# Minibinder trials against a Curtobacterium MarR family regulator

The target was a DNA-binding MarR family transcriptional regulator from an unclassified Curtobacterium.

Target sequence: MTNTLTTLTTADRPAPVDDLDRVLQAFRALQTQHARVLTHQSALRGLHATDLRFLVFVAGADAGVTPKHASDHLELTTGAMTSLIDRLEQRGHIERRPNPGDRRSILVHLTPSGAAVAGEVAALYREAFRSGVDPADLARVAAALEAVGSALDRRR

Starting binder sequence: MSEEEEERKELRALFLFNVYMQLDELIDFAIKNGMSAEAIREVVERLYKLIKKLLKENGADEEFLEQLENVFEDAFDRIDAYEERRRREEGEGQ

In silico complex, binder last:
């Protein structure tokens, strides 16, 4: 095993030699910053990092989400998803509602406080993209990210 | 909040971030090298106990210890998901 833990904490990687290397280096740096934002924002609120991921995910779904849809998306076990839902409901960030399309399941919705948390976190990313990417390039960047994400998903 | 309190919270967040990143890489490496979920869980649990002990000995309050616990609970949830995937792959054909 290379000393991966030391690499994460101490070393900058060399400058990339071509554009693909540059993109890969930038992607790793962005992932590091995403993790920093996620852990910082969750710590401030006494939440798990995964709690924030869940709240943002539900905020993007207009009609609420089923626990199964969320657990598949977040790659959590049923037990971990139940624990997450319980603690977020207890904190008042989400609520369970009957699922009109399936009486045996529920839909999870954000409360006003949950929506506020999700919105505050999302605003950090919205501002980062607004300041870091020329507005004229946003569509092209979105398409590129979608294409890479699809390619990675096919290799699961 | 005083300037000292704000700095303390920022240093805590940096510490938690580094723990989070190192757990993520450790678990990823262990999975790629074929370690069992049980072995990975044992390693991560020993790390949790060590870090918690060190933080307590250095005056960490209950809030900081809870934040640490939340980081490790996410790691254990990831190990559990790995274990479930392995069991499904071994039970293929049921």
């Amino acid at each position: 095993m290379t000393n991966t833990l030391t690499t994460l904490t101490t070393a900058d990687r060399p400058a990339p030699v071509d554009d693909l290397d540059r993109v890969l280096q930038a992607f790793r740096a962005l992932q590091t910053q995403h993790a920093r934002v996620l852990t910082h924002q969750s710590a401030l609120r006494g939440l798990h990092a995964t709690d924030l991921r869940f709240l943002v995910f539900v905020a993007g779904a207009d009609a609420g989400v089923t626990p199964k849809h969320a657990s598949d998306h977040l790659e959590l076990t049923t037990g971990a998803m139940t624990s997450l839902i319980d603690r977020l409901e207890q904190r008042g960030h989400i609520e369970r509602r009957p699922n009109p399309g399936d009486r045996r399941s529920i839909l999870v919705h954000l409360t006003p406080s949950g929506a506020a948390v999700a919105g505050e976190v999302a605003a950090l990313y919205r501002e980062a993209f607004r300041s870091g990417v020329d507005p004229a390039d946003l569509a092209r960047v979105a398409a590129a990210l979608e294409a890479v994400g699809s390619a990675l998903d096919r290799r699961r | 909040m005083s300037e000292e309190e704000e700095e303390r919270k920022e240093l805590r967040a940096l510490f938690l971030f580094n723990v989070y990143m190192q757990l993520d890489e450790l678990i990823d490496f262990a999975i790629k090298n074929g370690m069992s979920a049980e072995a990975i869980r044992e390693v991560v649990e020993r790390l949790y106990k060590l870090i918690k002990k060190l933080l307590k000995e250095n005056g960490a309050d209950e809030e900081f210890l809870e934040q640490l616990e939340n980081v490790f609970e996410d790691a254990f949830d990831r190990i559990d998901a790995y274990e479930e995937r392995r069991r499904r792959e071994e039970g293929e054909g049921q």

All structures and all shifts in binding were computed, not measured.

## Binder helix 1, away from the contact face

Trial 1 made the change E25→A in the binder's first helix, where E25 had no consistent contact with the target. The variant was predicted to bind worse, and the parent sequence was kept. A25 made no consistent contact either, so the interface offered no explanation for the loss.

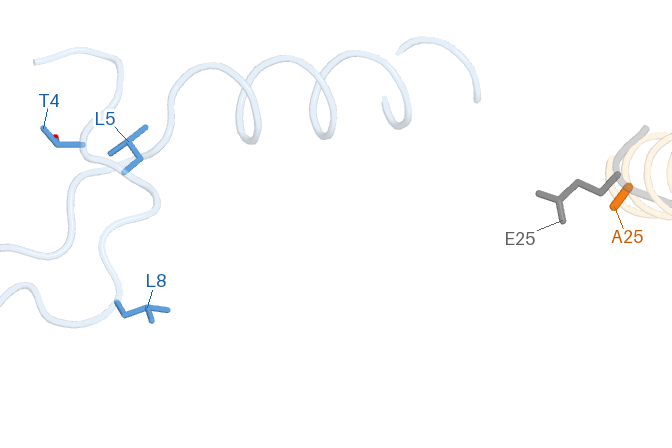
Binder change E25→A near target T4, L5 and L8, with the old side chain in gray, the new one in orange and target residues in blue. In every panel, a dashed line is a polar contact in that particular model; only those that persist from model to model count as bonds in the text.

## Binder helix 3 around target H48

Trial 2 introduced N70→S in helix 3, where the asparagine had rested against target H48. What followed was a large impairment of predicted binding, and the change was dropped. The variant could not be placed reliably on the target. Serine is shorter than asparagine and may have failed to reach the histidine ring.

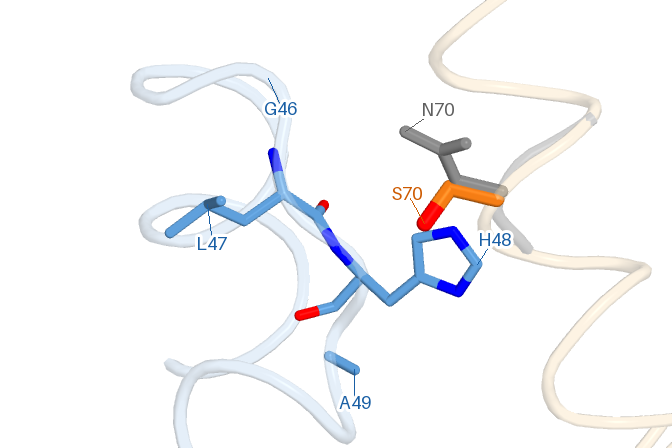
Binder change N70→S, overlaid on the parent's pose, with target G46, L47, H48 and A49.

Trial 3 tested E73→Q, replacing a glutamate that lay against target H48 and hydrogen-bonded to it. The variant was classed as strongly lowering predicted affinity and was set aside. No dependable bound arrangement emerged. Glutamine has nearly the shape of glutamate without its charge, which suggested that the histidine needed a carboxylate partner.

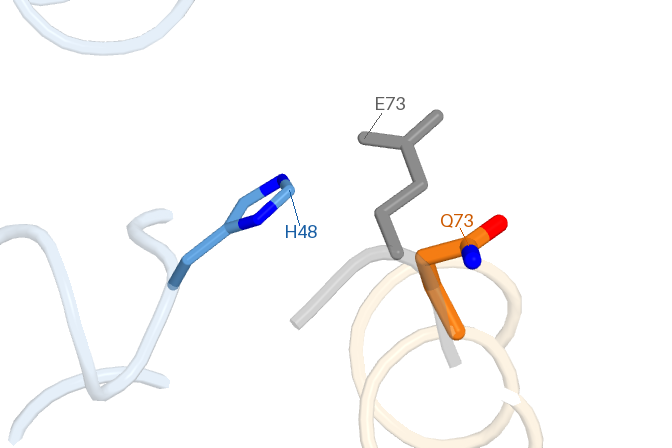
Binder change E73→Q beside target H48.

Trial 4 made E73→R, exchanging the same hydrogen-bonding partner of target H48. The modelled complex bound far worse, so E73 stayed. Again the binder's placement was uncertain. Arginine is long, positive and unable to accept a hydrogen bond through its side chain, so this result also fitted a need for an acid here.

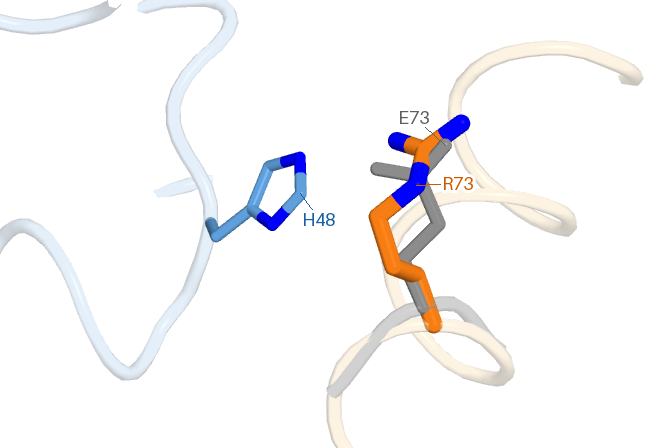
Binder change E73→R beside target H48.

Trial 5 introduced D74→G. The aspartate had leaned on target H48 and formed hydrogen bonds to the backbone of A49 and T50 and to the T50 side chain. Predicted binding was severely impaired, and the parent sequence stood. The variant had no trustworthy position on the target. Backbone NH groups at the start of a helix are good partners for a carboxylate, and glycine probably left them unsatisfied while also loosening the binder's own helix.

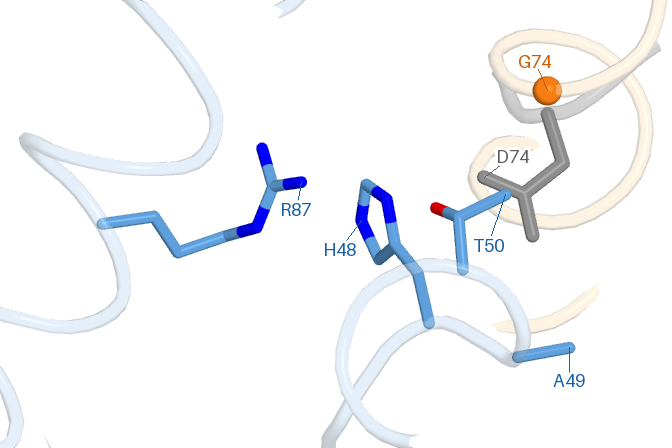
Binder change D74→G with target H48, A49, T50 and R87.

Trial 6 tried N70→I, again replacing the asparagine that rested on target H48. This variant was rated as sharply affinity-lowering in the prediction and was discarded. Its binding mode was unresolved. With both a small polar residue and a branched hydrophobic one faring badly, the site appeared to prefer the particular size and polarity of the asparagine amide.

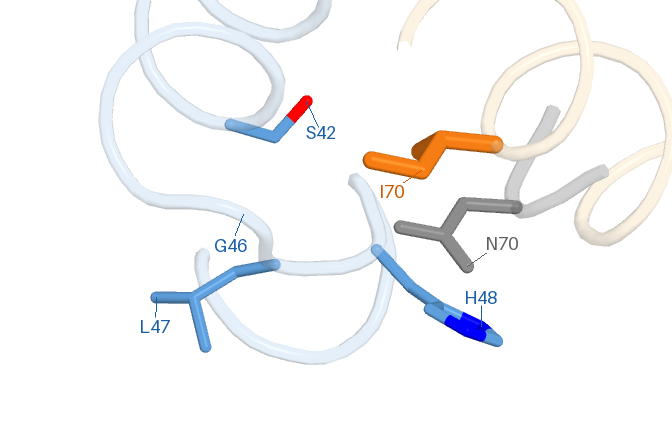
Binder change N70→I with target S42, G46, L47 and H48.

## Binder helices 1 and 3 and the target's T39 face

Trial 7 made F29→K in helix 1, at a phenylalanine with no lasting target contact. The variant was predicted to bind better and became the parent sequence. K29 formed no lasting contact either. Lysine may simply have suited the binder's surface better, but the contacts did not account for the gain.

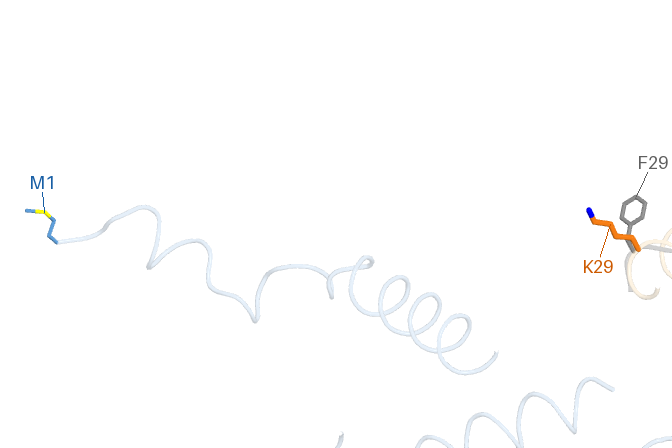
Binder change F29→K near target M1.

Trial 8 introduced Y20→I, where the tyrosine had lain against target T39. The computed consequence was a large impairment of binding, and Y20 was retained. I20 still touched T39, while binder K9 came to rest on target L44 and binder F17 on T39. Those additions did not compensate, perhaps because a short, branched side chain covered this stretch of target helix less well than a broad aromatic ring.

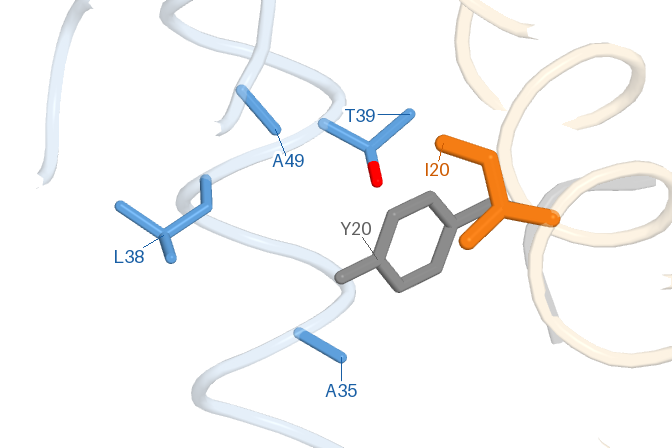
Binder change Y20→I with target A35, L38, T39 and A49.

Trial 9 combined L16→I and E69→K. L16 had only grazed target A43, and E69, in helix 3, had no regular partner on the target. The pair was classed as enhancing predicted affinity, and both changes entered the parent sequence. I16 brushed target T39 instead, and K69 stayed free. Around target H48, the hydrogen bonds that binder N70 and D74 had made in the parent disappeared, as did the packing of E73. The contacts therefore did not explain the improvement, and neither change could be credited alone.

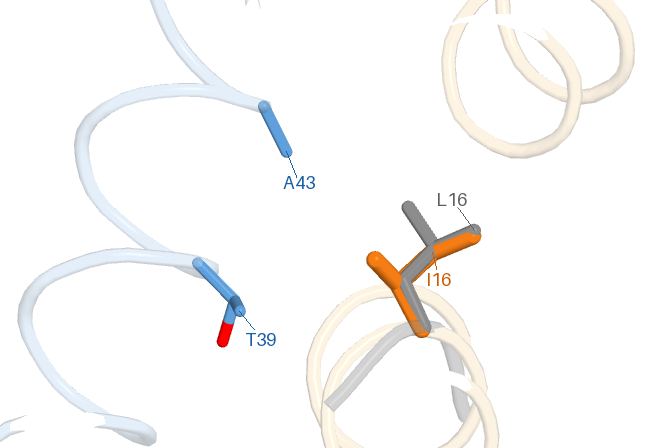
Binder change L16→I with target T39 and A43.

Trial 10 paired Y20→I with E84→K. In this parent, Y20 lay against target A35 and T39, and E84 against target T77. Binding was predicted to be far worse, and neither change was kept. No reliable bound position was found. Y20→I had already been very costly by itself in the previous parent and might have sufficed here, leaving the effect of E84→K unknown.

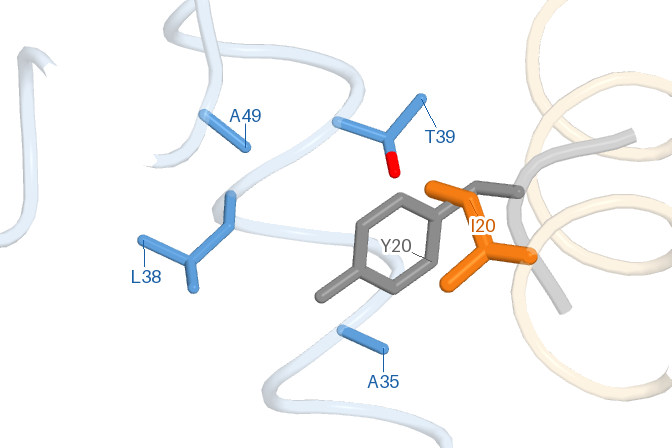
Binder change Y20→I with target A35, L38, T39 and A49.

## Binder helix 1 at target H40

Trial 11 made A13→L, at an alanine that sat against target H40. Enhanced binding followed in the prediction, and the leucine was carried forward. L13 kept the contact with H40 and also reached target L44, although binder Y20 lost touch with target A35. The larger hydrophobic side chain probably buried surface between H40 and L44, a helical turn apart, that alanine had left open.

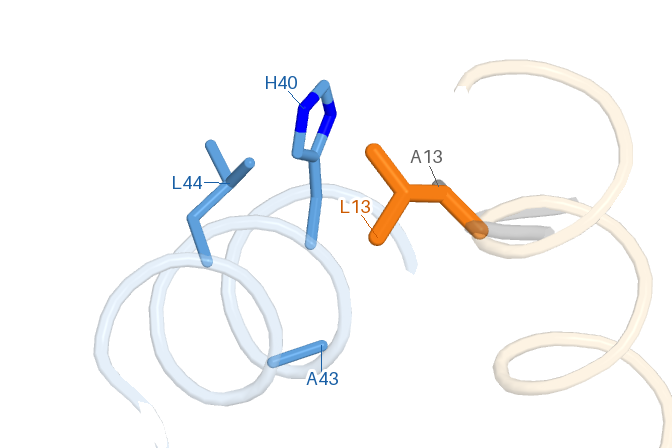
Binder change A13→L with target H40, A43 and L44.

Trial 12 introduced L14→D at the neighboring position, where the leucine had made no persistent target contact. The variant was rated as raising predicted affinity and became the parent sequence. D14 hydrogen-bonded to target H40, and the backbone of binder L13 gained a hydrogen bond to the same histidine. An unused hydrophobic side chain had given way to a polar partner for H40, which was the likely source of the gain.

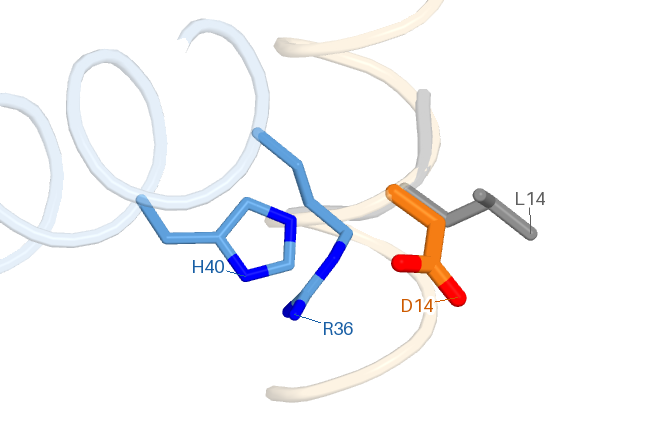
Binder change L14→D with target R36 and H40.

## Binder helix 3 at target A49 and T50

Trial 13 tested D74→E. The aspartate still rested on target H48 and hydrogen-bonded to the A49 and T50 backbone and the T50 side chain. The variant was predicted to bind worse, so D74 remained. E74 preserved those interactions and added packing against A49, while binder E73 settled back against H48. The contacts alone did not explain the loss, though the longer, more flexible glutamate may have held the same bonds at greater cost. It was less damaging than glycine had been, consistent with a need for the carboxylate.

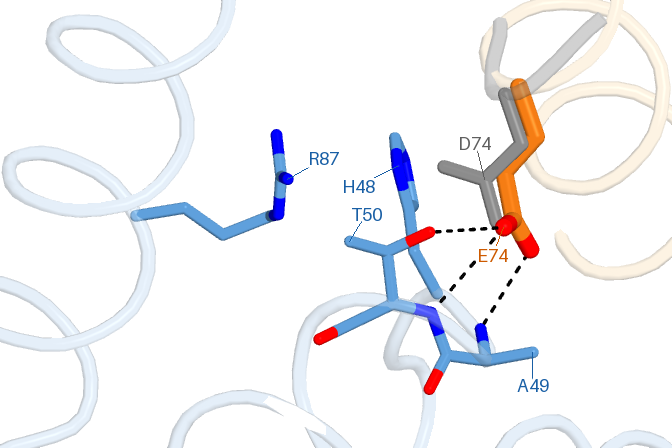
Binder change D74→E with target H48, A49, T50 and R87.

## The interface rim and target L44

Trial 14 made E7→R near the start of helix 1, where the glutamate had not engaged the target. There was essentially no net effect on predicted binding, and the parent sequence was left as it was. R7 also stayed clear of the target, which probably explained why reversing the charge mattered so little.

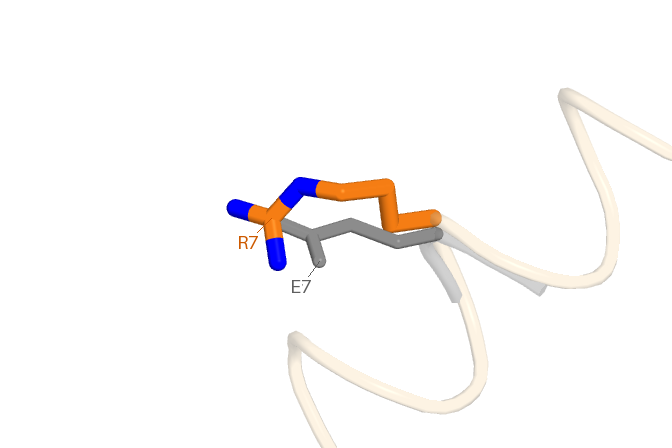
Binder change E7→R, with no target residue close enough to be drawn.

Trial 15 combined K9→Q and E63→T. K9 had been in only marginal contact with target L44, and E63 had no stable partner on the target. The variant was classed as preserving predicted affinity and was not adopted. Q9 lay more fully against L44, while T63 remained unengaged. Either both changes mattered little or their effects cancelled.

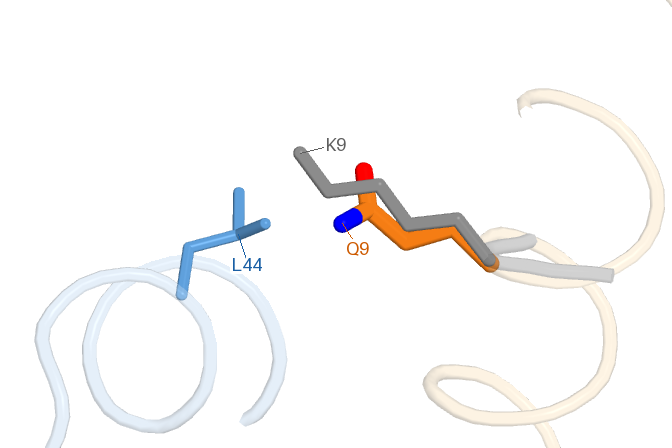
Binder change K9→Q beside target L44.

Trial 16 made K9→Q alone, replacing the lysine that skimmed target L44. The variant was predicted to bind no differently, and K9 was kept. Q9 again rested on L44, but a polar side chain on a leucine at the rim apparently added little. This suggested that E63→T had also been close to neutral.

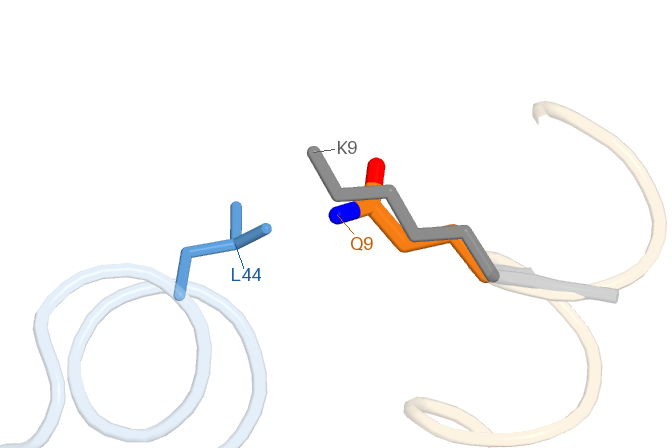
Binder change K9→Q, made alone, beside target L44.

## What the target favors in a binder

The best design came from trial 12 and carried A13→L, L14→D, L16→I, F29→K and E69→K. It was predicted to bind far better than the starting binder, with a confidently modelled interface.

Final binder sequence: MSEEEEERKELRLDFIFNVYMQLDELIDKAIKNGMSAEAIREVVERLYKLIKKLLKENGADEEFLEQLKNVFEDAFDRIDAYEERRRREEGEGQ

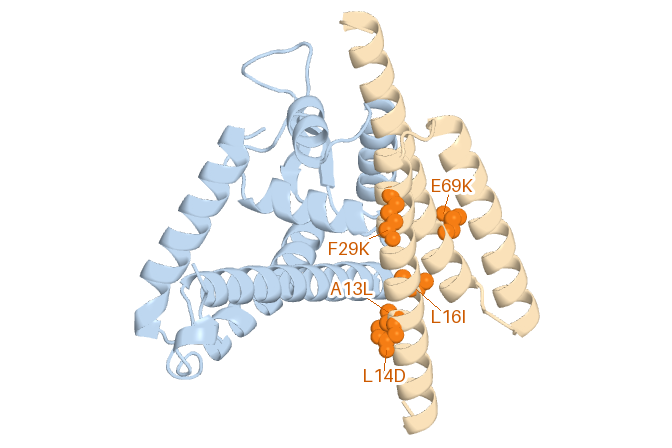
The whole final complex, with the target in pale blue, the binder in pale orange and the side chains that differ from the start as orange spheres.

The predictions favored a binder that met two neighboring target surfaces with different chemistry. Against target H48, A49 and T50, helix 3 did best with a precise polar set: asparagine at 70, glutamate at 73 and aspartate at 74. Along the target helix from A35 to L44, helix 1 did best with leucine at 13 spanning H40 and L44, aspartate at 14 bonding to H40, and tyrosine at 20 covering T39.

Other binder residues completed the modelled interface: F17 on target A35 and R36, Q67 bonding to the A43 backbone, D77 on A80 and E84 on T77. None was changed in isolation, so their preferences remained open.

The predictions argued against removing or reversing the charge at binder position 73, deleting or lengthening the acid at 74, placing serine or isoleucine at 70, and trading the ring at 20 for isoleucine. Added contacts did not by themselves improve predicted binding, and positions away from the interface could still matter, with glutamate favored over alanine at 25 and lysine over phenylalanine at 29.